# A minibinder at the strand edge of a bacterial hydrolase

The target was an alpha/beta fold hydrolase from Escherichia coli, or possibly a single domain of it. Its site centred on a beta strand rich in isoleucine, flanked by helices and by loops carrying acidic residues.

Target sequence: HKKFNYIDNGPYNNSHGFPTIFFLYNSFSKVNFIETKQIYILSHKYRTICIDICKINNNHHHNQSLFDLNEMANKLINIADTLNIKKFVICSEAETSPIALDAGAKHNERVCGIILIRACFDDQKKEEAKTLQRIVQPVLLIYKENDNDSISGETYATIKYPRIIIIPSDDSQNEKSLINNALKYWLNDYFC

Starting minibinder, 63 residues: MEKYKIANFELEIEDEDGDDGNRFYELTNIDTGKKIQIIRKPGDNPKDDIEAVRSILKSMKLI

The predicted pose of the binder on its target:
């Protein structure tokens, strides 16, 4: 009987007050921009919690693109409570981004920052626009050059404290290192 | 250090390349102070780099 499915990479004592980082991944996704080894390098300084959203979702069927956002946000808070984490940053990739945004909008006293790696926004969906309007935290957005589903000017204007980092599209060998450095520098700028 | 203007952004180009040959191009919105950073390999001259940055911003609908 499992209530939670996460990996806690430590460190477990944080005398320096650095935020904990929740990494959301989808084990059924074919797209992963951050590997476990890169997360481990970050965990030298920041407590990192890797969460497989497929395994905390009550829906076990094939249509994994439909998340109950309220249930997912509550489960993230439950994990944080179980681990005695008061404040955390959420890092999401691609299709997991709506979970990070919803949790950030609903729990701004717990979620202190949001990182979105190649998030897909559908400006035609009113629910997404309303969620963005409620975001008050710093938001890091990472895109590759010529990402077709990148942020629009209106979406960028709606986020109160955005930072957009655009990395080269043709440098796949350095892509993960560039993303990791962007995370490191952004976290240092906002939380150290 | 040289500063350029692209639409409503001020562009700063970092003086040195990183070990991977990439250069940082930092754009600051003149009205809001919001920042965009573009990381890419530089071309042969600054004019080509400014036009490449402009093209990226256009293609991503940031200008």
């Amino acid at each position: 009987h499992k209530k939670f499915n996460y990996i806690d990479n430590g460190p477990y004592n944080n005398s320096h007050g650095f935020p904990t980082i929740f990494f959301l991944y989808n084990s059924f996704s074919k797209v992963n921009f951050i590997e476990t080894k890169q997360i481990y390098i970050l965990s030298h300084k920041y407590r990192t919690i890797c969460i497989d959203i497929c395994k905390i979702n009550n829906n076990h069927h094939h249509n994994q693109s439909l998340f109950d956002l309220n249930e997912m946000a509550n489960k993230l808070i439950n994990i944080a409570d179980t681990l005695n984490i008061k404040k955390f940053v959420i890092c999401s990739e691609a299709e997991t981004s709506p979970i990070a945004l919803d949790a950030g909008a609903k729990h701004n006293e717990r979620v202190c920052g949001i990182i979105l790696i190649r998030a897909c926004f559908d400006d035609q969906k009113k629910e997404e626009a309303k969620t963005l309007q409620r975001i008050v935290q710093p938001v890091l957005l990472i895109y590759k050059e010529n990402d077709n589903d990148s942020i629009s000017g209106e979406t960028y204007a709606t986020i109160k404290y955005p930072r957009i980092i655009i990395i080269p599209s043709d440098d796949s060998q350095n892509e993960k290192s560039l993303i990791n450095n962007a995370l490191k520098y952004w976290l240092n700028d906002y939380f150290c | 250090m040289e500063k350029y203007k692209i639409a409503n952004f001020e562009l700063e180009i970092e003086d040195e390349d990183g070990d991977d040959g990439n250069r940082f191009y930092e754009l600051t919105n003149i009205d809001t102070g919001k920042k965009i950073q573009i990381i890419r390999k530089p071309g042969d001259n600054p004019k080509d780099d400014i036009e490449a940055v402009r093209s990226i911003l256009k293609s991503m609908k940031l200008i």

In the starting model, the binder's fourth strand paired through its backbone with target Ile164 and Ile166. Binder Arg40 and Lys41 formed salt bridges with target Glu145 and Asp171, respectively, and the binder's helix brought Ile56 and Met60 against target Ile166.

All structures and binding effects here, however plausible, were computed rather than measured. Each step mutated the baseline, meaning the best design up to that point. Residues named with numbers up to 63 belong to the binder, and all higher ones to the target.

## Step 1: Lys41 to Glu

The Lys41 to Glu form was predicted to perform far worse against the target than the baseline. The lysine had paired with target Asp171, whereas glutamate found no lasting partner, and binder Ile39 also lost touch with Pro168. Reversing the charge probably turned an attraction into a repulsion.

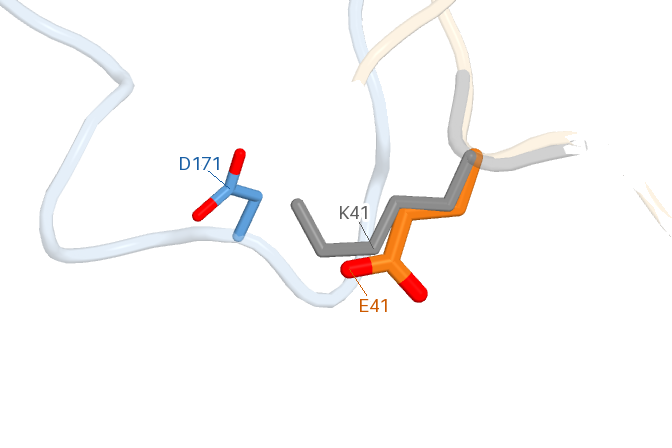
Binder Lys41 to Glu beside target Asp171, with the old side chain in gray, the new one in orange and the target residue in blue. In every panel, a dashed line is a polar contact in that particular model; the text follows the consensus of the predictions, so the two can differ.

## Step 2: Lys41 to Asn, Ile56 to Val, Lys61 to Gln

If Lys41 were changed to Asn, Ile56 to Val and Lys61 to Gln, the prediction indicated, binding would be severely compromised. The variant could not be placed reliably on the target, so its contacts were unknown. Losing the charge facing Asp171 was a plausible cause, but the mutations could not be separated.

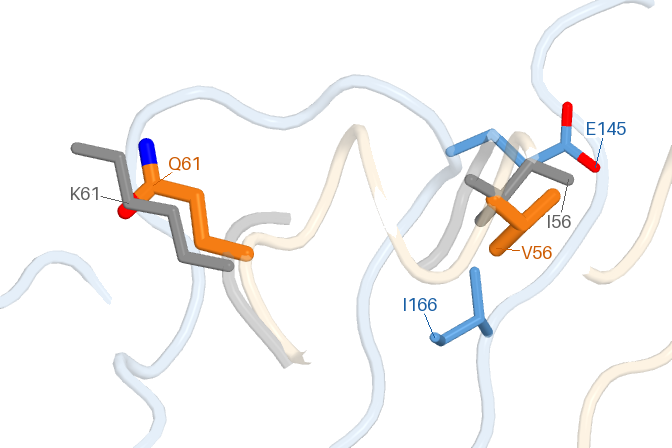
Binder Ile56 to Val and Lys61 to Gln, with target Glu145 and Ile166.

## Step 3: Arg40 to Gln

With Arg40 changed to Gln, the binder's modelled grip was far weaker. Again no trustworthy bound arrangement emerged. Glutamine could offer hydrogen bonds but no positive charge, which suggested that the salt bridge to target Glu145 helped hold the binder in place.

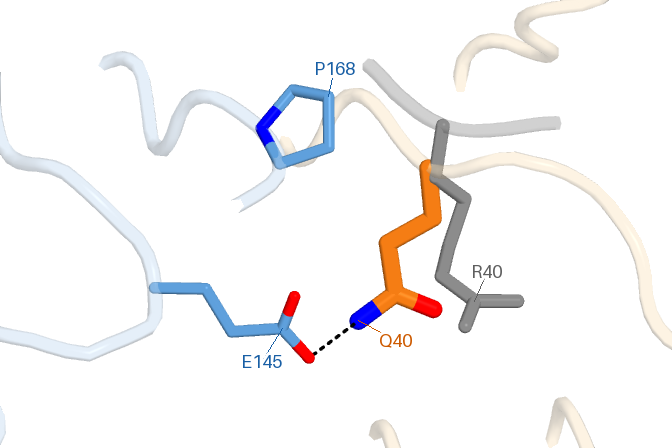
Binder Arg40 to Gln, with target Glu145 and Pro168.

## Step 4: Lys34 to Trp

Predicted affinity for the Lys34 to Trp variant went up. Lysine had lain against target Tyr156 and Pro162, hydrogen bonding to the backbone of Ala157 and Ile159. Tryptophan rested on Ala157 and Pro162 and bonded to the backbone of Lys160. Elsewhere, binder Leu62 reached Ile164, while Ile36 left Tyr156 and Ile39 left Leu178.

A broad ring able to donate a hydrogen bond probably suited this mixture of nonpolar surface and exposed backbone. The variant became the baseline.

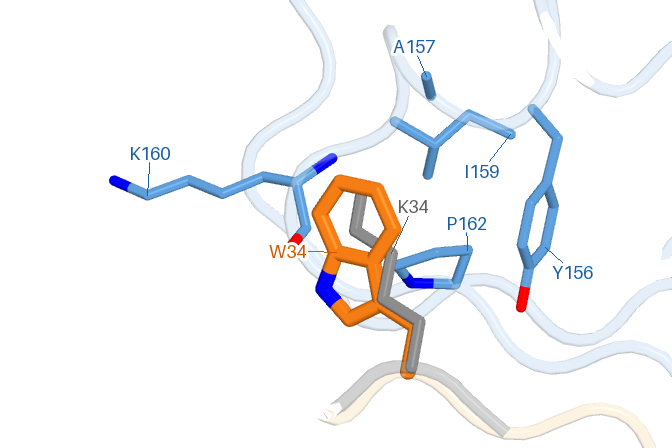
Binder Lys34 to Trp, with target Tyr156, Ala157, Ile159, Lys160 and Pro162.

## Step 5: Gln37 to Asp

Binder Gln37 was changed to Asp, with no net effect on predicted binding. Aspartate kept the strand pairing, added a salt bridge to target Arg163 and touched Ile165. However, binder Lys61 lost its backbone bond to Gly153, and Leu62 left Ile164. Gains and losses may have cancelled, and the baseline stood.

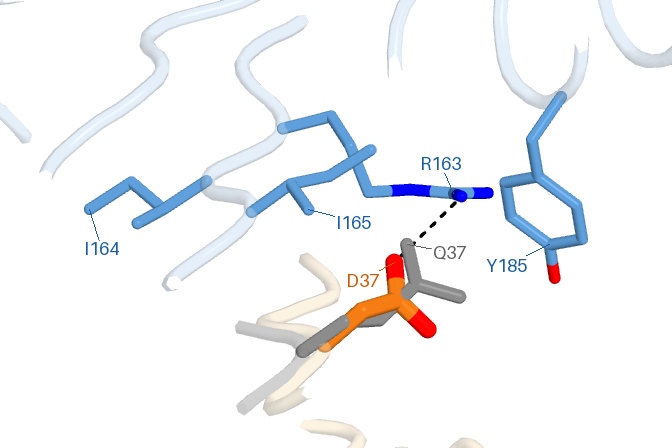
Binder Gln37 to Asp, with target Arg163, Ile164, Ile165 and Tyr185.

## Step 6: Gln37 to Asn

As for Gln37 to Asn, computed binding stayed about where it was. Asparagine hydrogen bonded to target Arg163 and met Ile165, and binder Glu26 bonded to Tyr185. Backbone bonds from Lys35 to Tyr156 and from Lys61 to Gly153 disappeared. Strand pairing survived with Gln, Asp or Asn, perhaps explaining the tolerance. Gln37 remained.

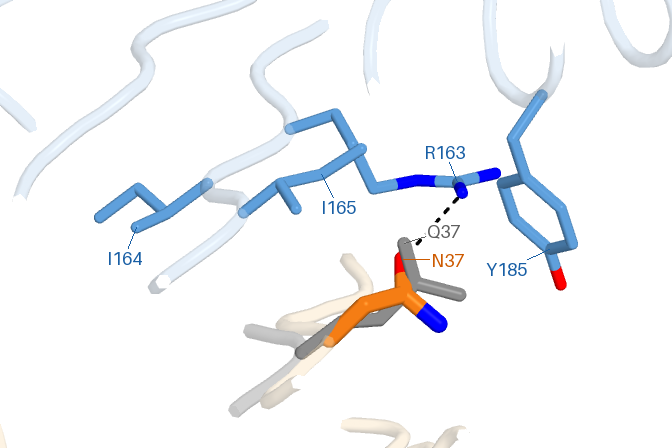
Binder Gln37 to Asn, with target Arg163, Ile164, Ile165 and Tyr185.

## Step 7: Lys35 to Ala

The Lys35 to Ala form performed worse than the baseline in the prediction. Alanine preserved the backbone pairing with target Ile164 but lost the contact with Arg163 and the backbone bond to Tyr156. Although binder Gln37 now touched Ile165, a methyl group seemed too small to support this stretch of the interface.

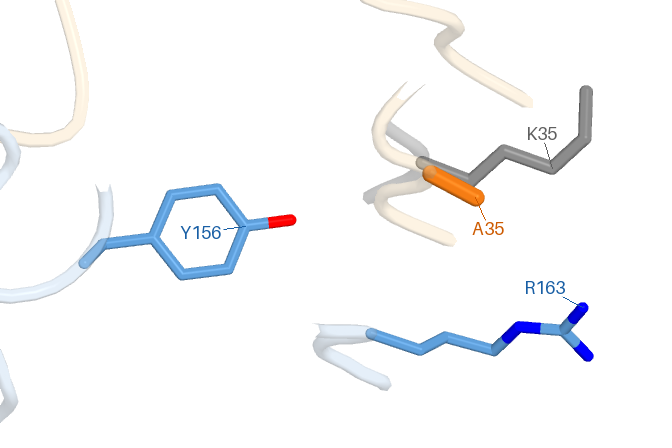
Binder Lys35 to Ala, with target Tyr156 and Arg163.

## Step 8: Trp34 to His, Gln37 to Asp, Met60 to His

Were Trp34 changed to His, Gln37 to Asp and Met60 to His, binding would be expected to improve. His34 lay against target Tyr156 and Pro162, Asp37 again paired with Arg163, and binder Ile36 returned to Tyr156.

Met60 had touched target Tyr143, Asn146 and Ile166. His60 settled among Tyr143, Asp147, Ser150 and Ile166, hydrogen bonding to Ser150 and the backbone of Lys144 and Glu145. Its polar ring plausibly suited this loop better than methionine did. Asp37 alone had been neutral, but neither histidine was introduced separately, so the gain belonged to the combination. All three mutations entered the baseline.

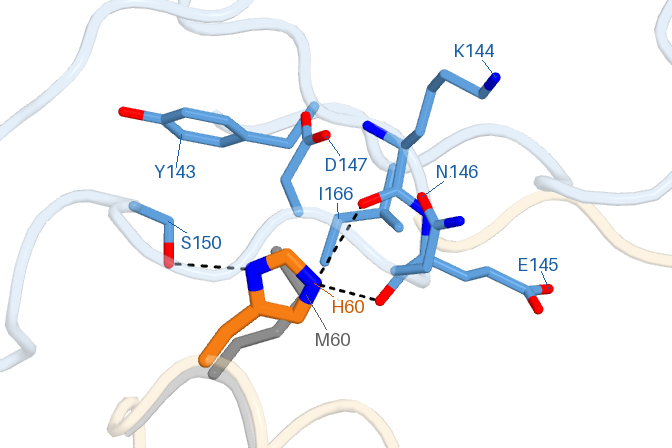
Binder Met60 to His, with target Tyr143 through Asp147, Ser150 and Ile166.

## Step 9: Phe9 to Tyr, Ala52 to Lys, Ser55 to Ala

With Phe9 to Tyr, Ala52 to Lys and Ser55 to Ala, the predicted grip was about the same. None of the original residues had engaged the target steadily, and among the replacements only Lys52 grazed Glu145. The mutations were not kept.

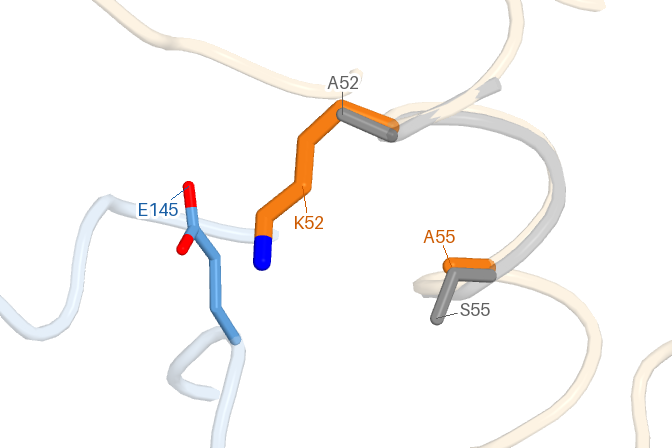
Binder Ala52 to Lys and Ser55 to Ala, with target Glu145.

## Step 10: Asn22 to Leu, Lys35 to Val, Ser55 to Ala

Predicted affinity with Asn22 to Leu, Lys35 to Val and Ser55 to Ala stayed about level. Leu22 made firmer contact with target Pro168 and Leu178, without evident benefit. Unlike alanine earlier, Val35 preserved lysine's contacts, suggesting that bulk mattered more than charge there. The baseline was unchanged.

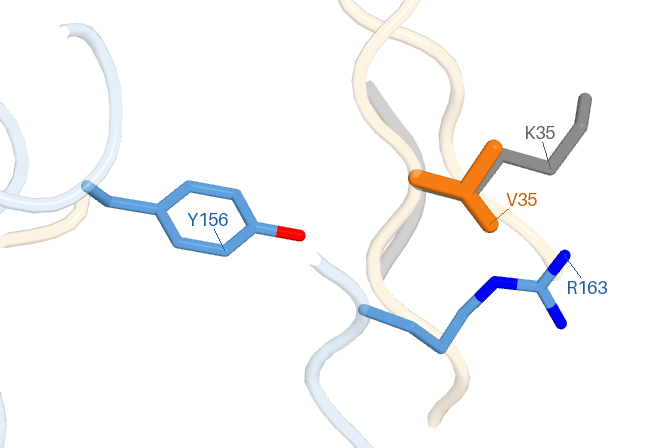
Binder Lys35 to Val, with target Tyr156 and Arg163.

## Step 11: Ile39 to Gln

Binder Ile39 was changed to Gln, and predicted binding was impaired. Glutamine kept the backbone bond to target Ile166 and the contact with Pro168, but no longer covered Ile165. A polar amide probably matched this nonpolar patch poorly, despite a new hydrogen bond from binder Asn22 to Gln173.

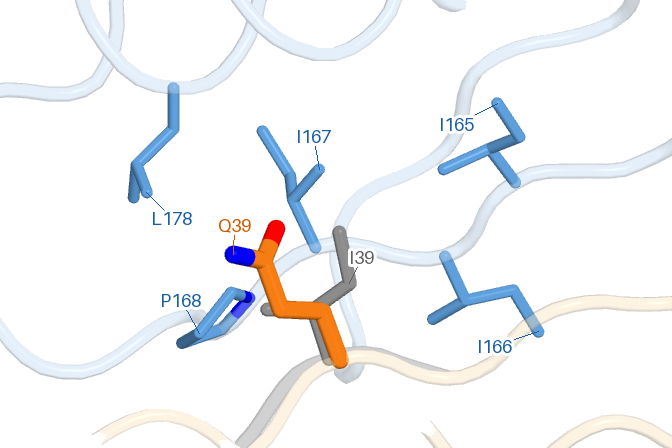
Binder Ile39 to Gln, with target Ile165 through Pro168 and Leu178.

## Step 12: His34 to Asn, His60 to Asn, Lys61 to Met

When it came to His34 to Asn, His60 to Asn and Lys61 to Met, modelled binding got worse. Asn34 held target Pro162 but not Tyr156, and Asn60 retained only the hydrogen bond to Ser150. Met61 kept the backbone bond to Gly153. The lost ring surfaces were a likely cause, though no single mutation could be blamed.

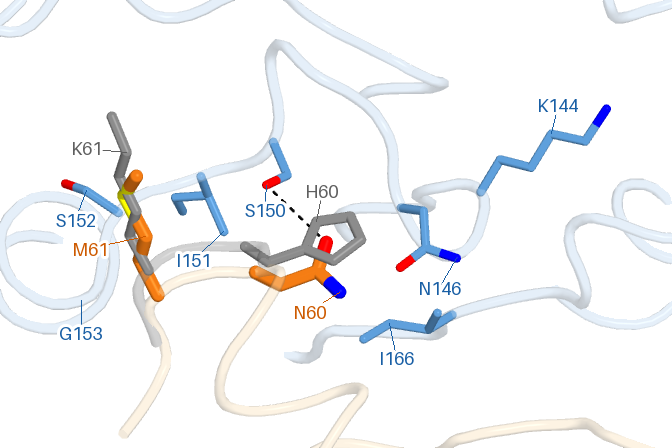
Binder His60 to Asn and Lys61 to Met, with target residues including Ser150, Gly153 and Ile166.

## Step 13: Lys5 to Pro

The Lys5 to Pro form was predicted to perform on a par with the baseline. Neither residue, in the binder's first strand, made lasting contact with the target. Binder Ile36 slipped from Tyr156 without apparent cost, and the proline was not retained.

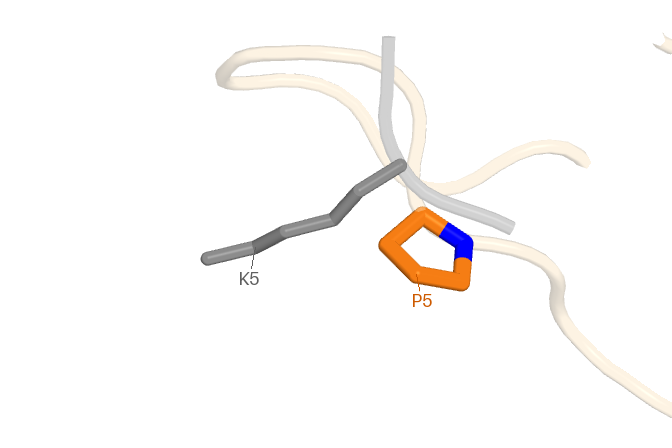
Binder Lys5 to Pro, with no target residue near enough to show.

## Step 14: Arg40 to Pro, Ser55 to Ala, His60 to Phe

If Arg40 became Pro, Ser55 became Ala and His60 became Phe, binding would be expected to suffer. Pro40 gave up the salt bridge to target Glu145 and merely brushed Pro168. Phe60 still lay against Tyr143 and Ile166 but lacked histidine's hydrogen bonds, and binder Lys35 lost its backbone bonds to Tyr156 and Ile164. Any of these losses, or distortion of the strand by proline, could have contributed.

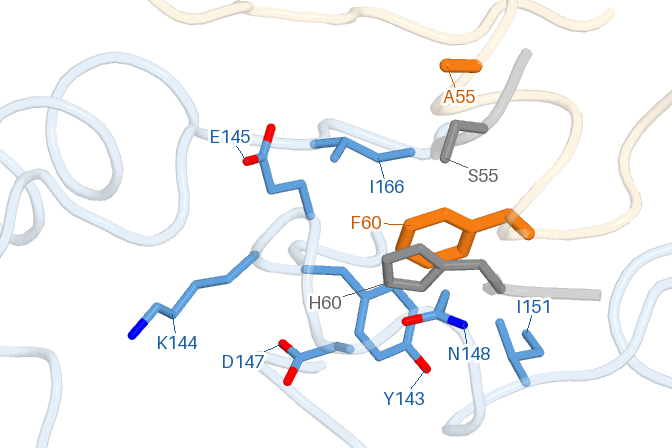
Binder His60 to Phe and Ser55 to Ala, with target residues including Tyr143, Glu145, Asp147 and Ile166.

## Step 15: Glu26 to Leu, Ile36 to Phe, Ile39 to Val

With Glu26 to Leu, Ile36 to Phe and Ile39 to Val, the computed grip weakened. Leu26 stayed peripheral and Phe36 still met target Tyr156 and Ile164, but the shorter Val39 missed Ile165. Binder Asp37 gained Tyr185 as a partner, while Lys35 lost its backbone bonds and His60 its bond to Ser150. Crowding at position 36 or underfilling at 39 may have unsettled the strand.

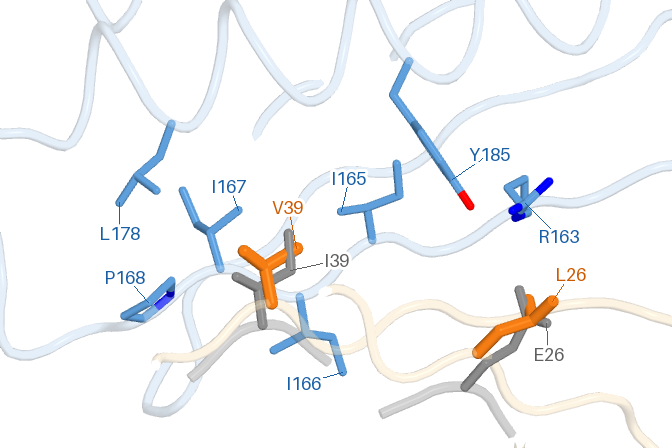
Binder Ile39 to Val and Glu26 to Leu, with target residues including Arg163, Ile165, Pro168 and Tyr185.

## Step 16: Ile38 to Lys

Predicted affinity for the Ile38 to Lys variant fell sharply. Lysine still touched target Ile166 and even formed a salt bridge with Glu145. However, binder Arg40 lost its own bridge to that glutamate, and His60 lost its bond to Ser150 and its contact with Ile166. The new charge apparently competed for an occupied partner while disturbing a nonpolar cluster.

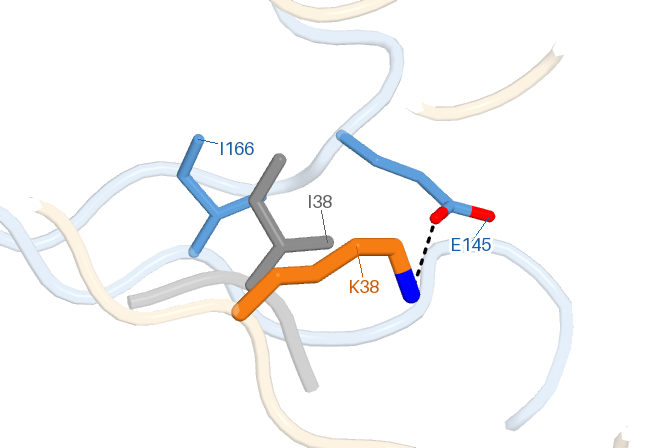
Binder Ile38 to Lys, with target Glu145 and Ile166.

## Step 17: Asp37 to Leu, Ile38 to Asn, Ile39 to Leu

The binder received Asp37 to Leu, Ile38 to Asn and Ile39 to Leu, and a large impairment of predicted binding followed. Leu37 lost the salt bridge to target Arg163, Asn38 scarcely reached Ile166, and Leu39 kept isoleucine's contacts. Binder Lys35 and Ile36 also parted from Tyr156. The result fitted a need for nonpolar bulk at position 38, without isolating it.

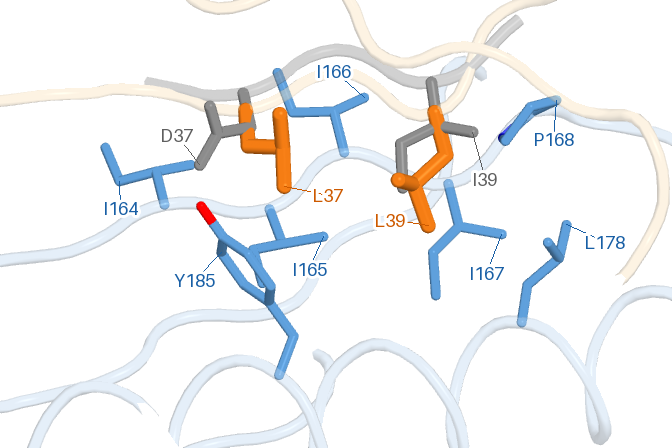
Binder Asp37 to Leu and Ile39 to Leu, with target Ile164 through Pro168, Leu178 and Tyr185.

## Step 18: His60 to Asp

In the case of His60 to Asp, computed binding got worse. Histidine's close fit and hydrogen bonds gave way to glancing contacts with the target loop and Ile166. New bonds from binder His34 to the Lys160 backbone and from Ser59 to Asn146 did not compensate. Aspartate was probably too small, and its charge unwelcome near Glu145 and Asp147.

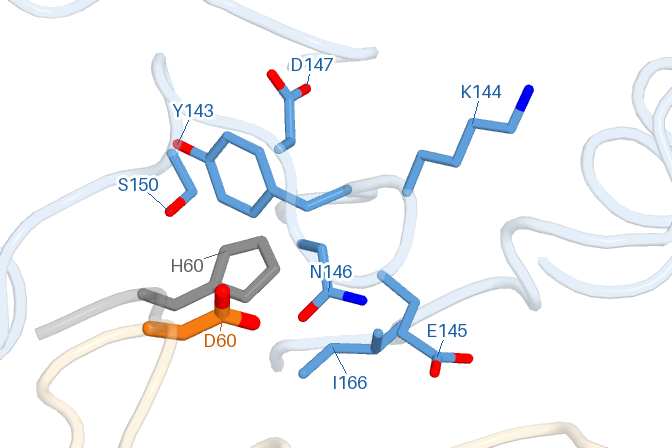
Binder His60 to Asp, with target Tyr143 through Asp147, Ser150 and Ile166.

## The best design and what the target favored

The best design came from step 8 and was predicted to bind far better than the start, with a confidently modelled interface. Its net mutations were Lys34 to His (by way of Trp), Gln37 to Asp and Met60 to His.

Final sequence: MEKYKIANFELEIEDEDGDDGNRFYELTNIDTGHKIDIIRKPGDNPKDDIEAVRSILKSHKLI

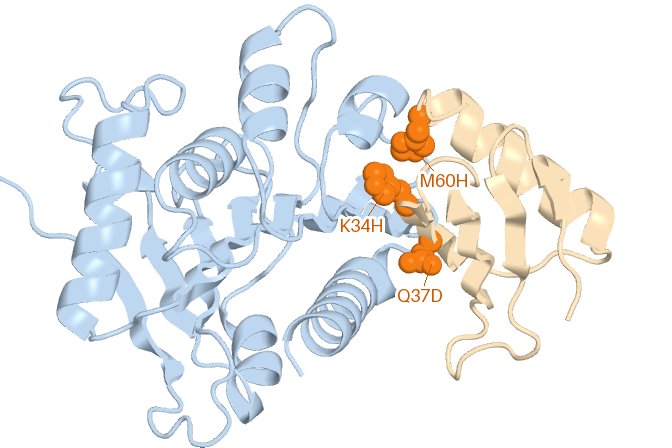
The final complex, with the target in pale blue, the binder in pale orange and side chains differing from the start as orange spheres.

The predictions favored a binder strand paired with target Ile164 and Ile166 through the backbone of positions 35, 37 and 39. Isoleucines at 36, 38 and 39 covered the nonpolar surface, while Arg40 and Lys41 supplied positive charges for target Glu145 and Asp171. Position 35 appeared to need more bulk than alanine, and position 37 accepted Gln, Asn or Asp.

On the flanks, the favored designs carried rings capable of hydrogen bonding: Trp or His at 34, against target Pro162, and His at 60, between Ile166 and the loop around Ser150.

The predictions argued most strongly against variants that lost the positive charge at 40 or 41 or put a polar residue at 38. They also disfavored Gln at 39 and every variant that replaced His60. An added salt bridge brought no predicted gain by itself when established contacts were lost with it.